The starting design is a 70-residue, three-helix minibinder that lies across several strands and neighbouring loops of its target, 5-hydroxyisourate hydrolase from Braconidae. All structures and binding changes here come from computation, not measurement.

Target sequence: MNKPHISTHILDTSLGNPVPDVSIKLYKYYKTTWSFISESKTLSNGRCEDLLQVANETLTADRYKLVFEVKKYFDSTNTNSLYPEIDVIIEIKNADQNYHLPLLLNPYGYSTYRGS

Starting binder: SADAEWLVGELAQNAQALKQFVAHARNARAFGVLTEKSRRFNQEVLREVLRRVTDPEKKRVAREGLRALS

In helix 1, the binder's W6 and L7 cover target H9, L11 and L104, while its E10 reaches target Y113 and S116. Helix 2 sets F21 against target L104, and helix 3 rests near target S14 and G16. Every mutation below is in the binder, and each mutant is compared with the parent sequence, meaning the best design so far.

The first mutant combines H24L and F31H in helix 2. H24 lies against target N106 and Y110, while F31 has no lasting contact. The predicted binding verdict is much improved, and both mutations are kept. L24 retains those neighbours, adds target L104 and G109, and makes a backbone hydrogen bond with N106. H31 meets target Y108, whose backbone now bonds to binder N27. Leucine plausibly suits this partly nonpolar patch better, but neither mutation can be credited alone.

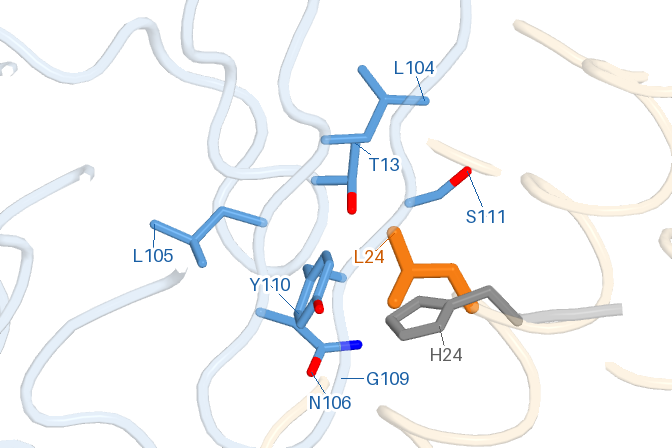
H24L, with the old side chain gray, the new one orange, and target residues including L104, N106 and Y110 blue. Only one of the repeated predictions is pictured each time, with dashes for its possible hydrogen bonds; the discussion ignores those that don't recur across predictions.

Next, L24Y replaces that leucine, and F41H changes the helix 3 ring lying over target G16. For this pair, the model expects binding to fall sharply. Y24 hydrogen-bonds to target T13, L105 and N106, but H41 loses steady contact. Burying a larger polar group may be costly, or uncovering G16 may be, so extra hydrogen bonds are no guarantee of a gain.

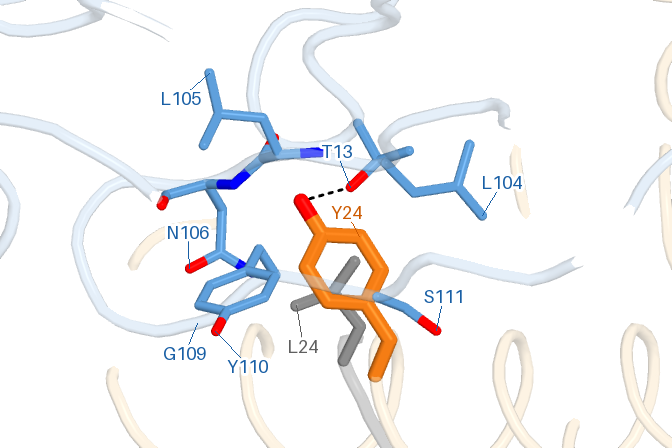
L24Y among target T13, L104, L105, N106 and Y110.

E10K reverses the charge of a helix 1 glutamate that hydrogen-bonds to target Y113 and S116 and touches G115. By the model's reckoning, this variant is a far weaker binder than the parent sequence. It cannot be placed reliably on the target. Lysine's side chain cannot accept hydrogen bonds as a carboxylate does, which probably breaks the link to the target's tail.

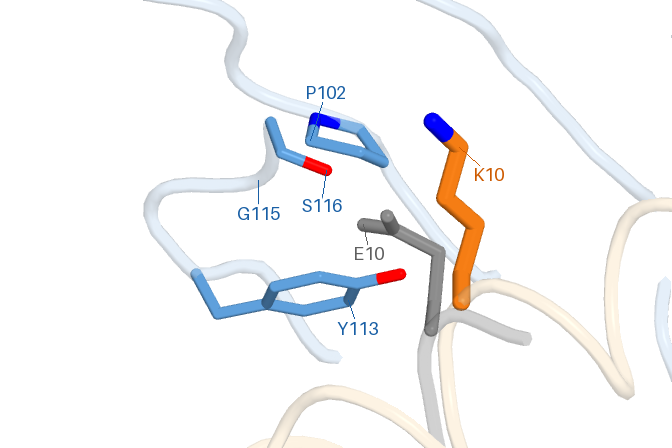
E10K beside target Y113, G115 and S116.

T35F puts a ring in the loop before helix 3, where threonine grazes target S14 and L15. Predicted binding with T35F holds. The phenylalanine finds no stable partner, so its added surface seems to go unused, and T35 stays.

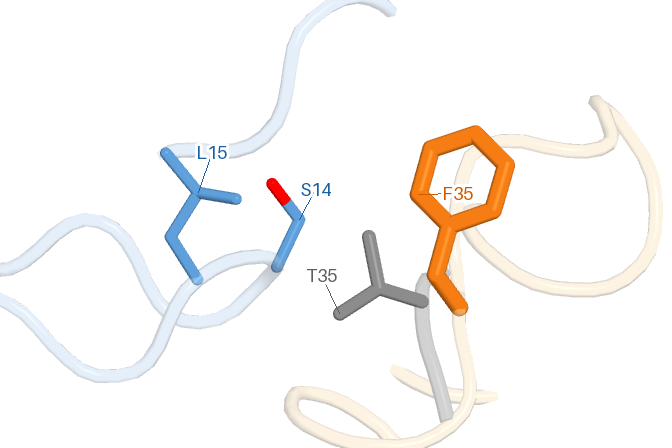
T35F near target S14 and L15.

E10L removes the carboxylate bonded to target Y113 and S116, and F41Y, made with it, adds a hydroxyl to the ring over target G16. Per the model, the pair probably lowers affinity a great deal. No dependable bound arrangement emerges. Losing the carboxylate would fit the E10K result, though the tyrosine could also contribute.

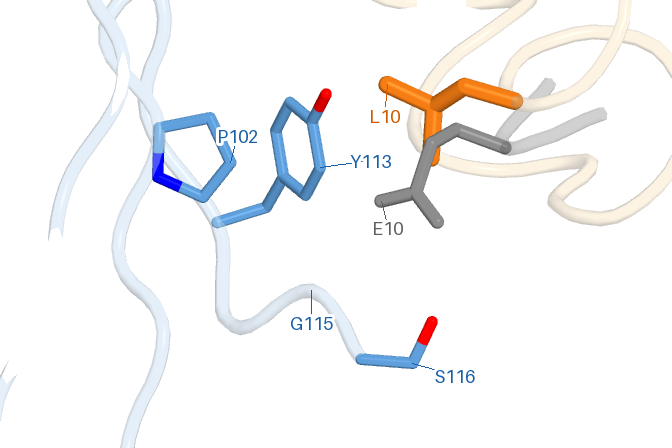
E10L with target Y113, G115 and S116.

E36P changes a residue at the start of helix 3 that has no regular contact with the target. The computed verdict on binding is improved, and P36 joins the parent sequence. Proline makes no steady contact either, so the interface does not explain the gain. It may help set the backbone, since proline often suits a helix's first turn.

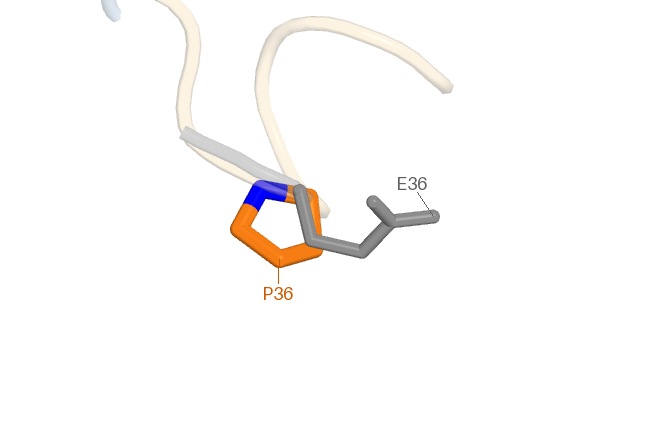
E36P, with no target residue near enough to draw.

S38G removes a helix 3 side chain that touches target S14 and L15 and hydrogen-bonds to the S14 backbone. For S38G, the model expects binding to rise substantially, so it is carried forward. Glycine only brushes the target loop from T13 to G16, but binder T35 now bonds backbone to backbone with S14 and rests against L15. Removing the side chain probably lets the two loops settle closer together.

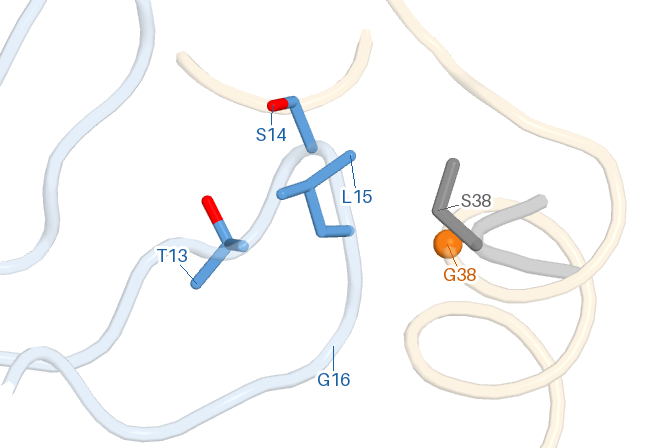
S38G against target T13, S14, L15 and G16.

N27L and F41L come together, replacing the helix 2 asparagine bonded to the target's Y108 backbone and the ring over target G16. As the model reckons it, this mutant binds more weakly than the parent sequence. Each leucine touches the same partner as before, but the hydrogen bond is gone. That loss, or a poorer fit than a flat ring offers over glycine, could be responsible.

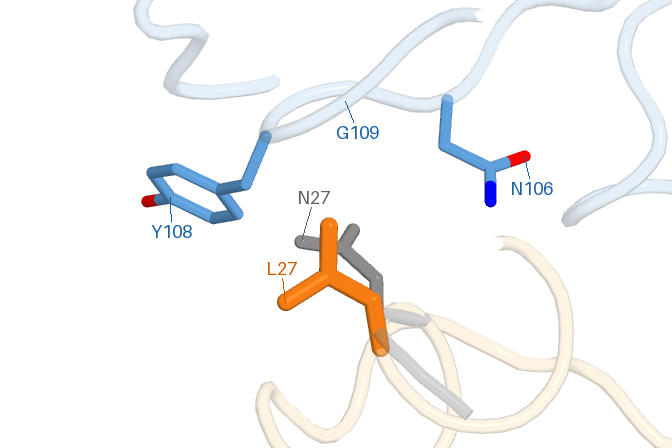
N27L beside target N106, Y108 and G109.

R29I swaps a helix 2 arginine that does not consistently reach the target. Binding with R29I is predicted to stay about level. Isoleucine is equally uninvolved, which is presumably why little changes, and R29 remains.

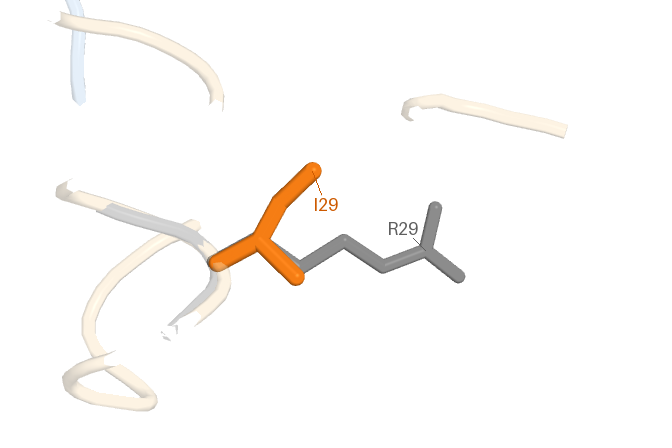
R29I, with no target residue within drawing range.

Q13N shortens a helix 1 side chain that hydrogen-bonds to target S116. Per the model, it probably does not alter affinity much. Asparagine loses the contact, suggesting that this bond is dispensable. The parent sequence keeps Q13.

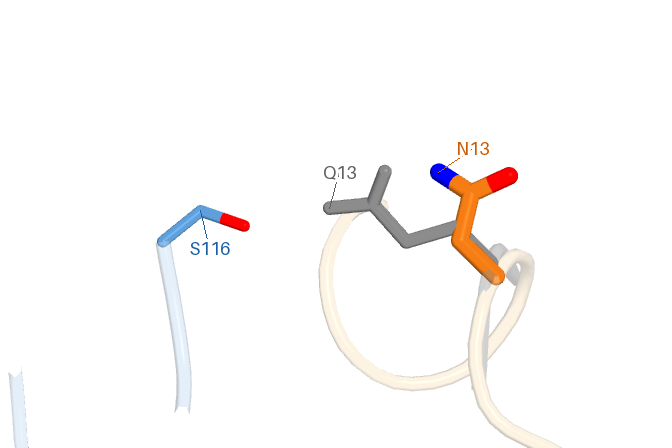
Q13N near target S116.

E10D shortens the acid that engages target Y113, G115 and S116. The modelled binding verdict is steady, and E10 stays. Aspartate still hydrogen-bonds to Y113 and S116. Nearby, binder W6 gains a bond to target H9, while binder Q13 loses its bond to S116. Alongside the lysine and leucine mutants, this suggests that the carboxylate matters more than its reach.

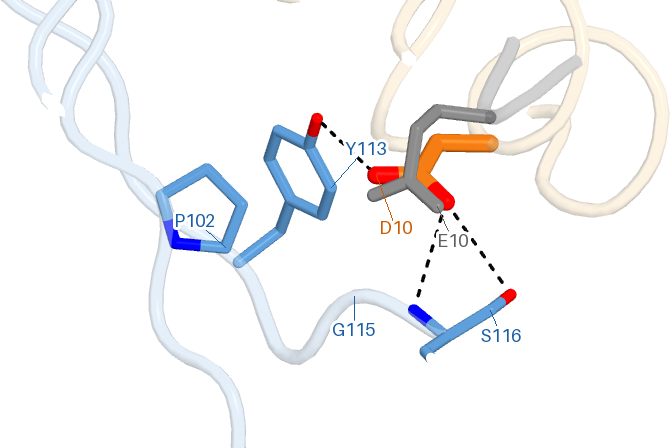
E10D facing target Y113, G115 and S116.

N42S trims a helix 3 asparagine bonded to the backbone of target T13. Here the model expects binding to hold. Serine only skims T13, so the original bond appears to add little, and the mutation is not adopted.

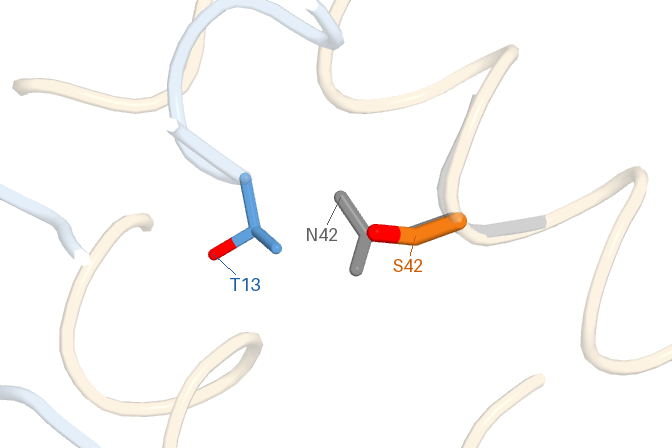
N42S next to target T13.

L34F enlarges a loop residue resting on target S14. By the model's reckoning, the variant is about as good a binder as the parent sequence. F34 keeps that contact and binder V33 also reaches S14, but a small polar serine probably offers a ring little more to bury. L34 is retained.

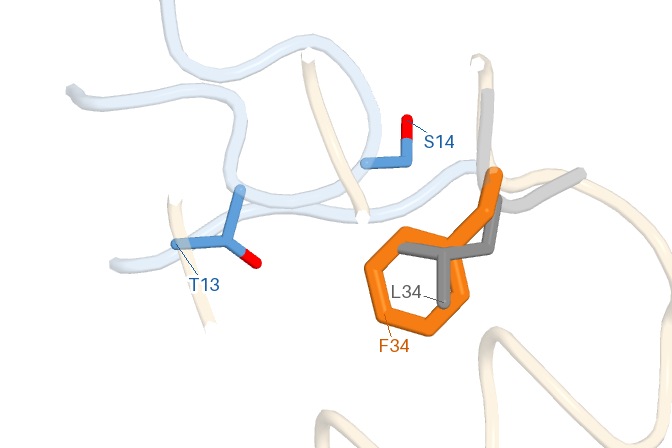
L34F beside target T13 and S14.

N42M returns to the asparagine bonded to target T13, this time with a longer, nonpolar side chain. Computed binding with N42M is essentially unchanged. Methionine leans on T13 without the hydrogen bond, again suggesting a tolerant position, and N42 stays.

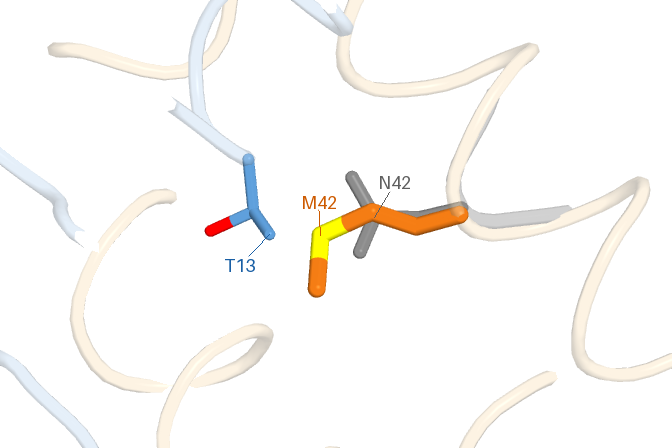
N42M alongside target T13.

Q20M replaces a helix 2 glutamine that hydrogen-bonds to target S111 and the T112 backbone. According to the model, affinity probably stays much the same. Methionine lies against S111, perhaps making up for the lost bonds with surface contact. The parent sequence is unchanged.

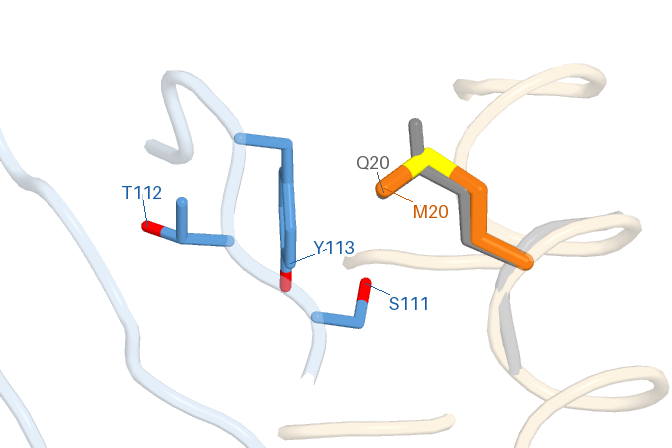
Q20M near target S111, T112 and Y113.

L7V shortens the helix 1 leucine touching target L104, and its partner V33I enlarges a loop residue against target P107 and Y108. The predicted verdict is much worsened binding. V7 loses L104 and merely grazes target L11, while I33 adds target N106. Binder L24 and N27 gain contacts, but E10 loses its hydrogen bond to target Y113. A gap under helix 1 or crowding at the loop might shift the binder, and this pair cannot separate the two.

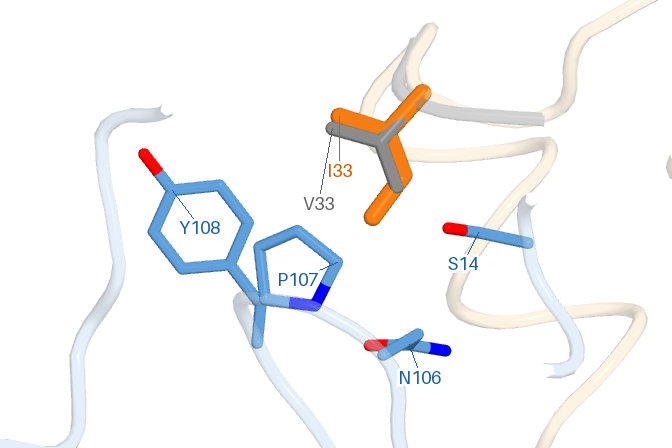
V33I among target S14, N106, P107 and Y108.

The best design overall carries H24L, F31H, E36P and S38G. It is predicted to bind far better than the start, with a confidently modelled interface.

Final binder: SADAEWLVGELAQNAQALKQFVALARNARAHGVLTPKGRRFNQEVLREVLRRVTDPEKKRVAREGLRALS

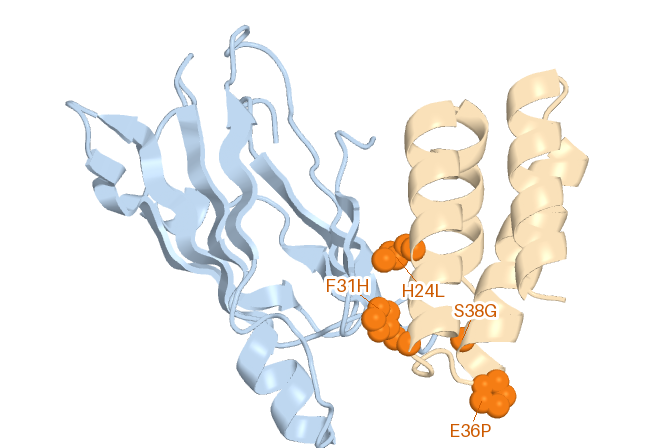
The final complex, with the target pale blue, the binder pale orange, and side chains that differ from the start as orange spheres.

For this target, the predictions favor a carboxylate at binder position 10, either glutamate or aspartate, to hydrogen-bond with target Y113 and S116. They favor leucine at 24 together with histidine at 31, covering the target from L104 to Y110. Near the target's S14 loop, they prefer glycine at binder position 38, apparently to allow backbone pairing, and proline at 36 to begin helix 3.

Binder L7, N27, V33 and F41 are best left in place, supplying aliphatic contact with target L104, a hydrogen bond to Y108, a compact fit at P107 and a flat ring over G16, respectively, though each was changed only in a pair. Binder positions 13, 20, 29, 34, 35 and 42 tolerate the substitutions tried without predicted benefit. The changes to avoid are lysine at 10 and the combinations E10L with F41Y, L24Y with F41H, L7V with V33I and, less severely, N27L with F41L.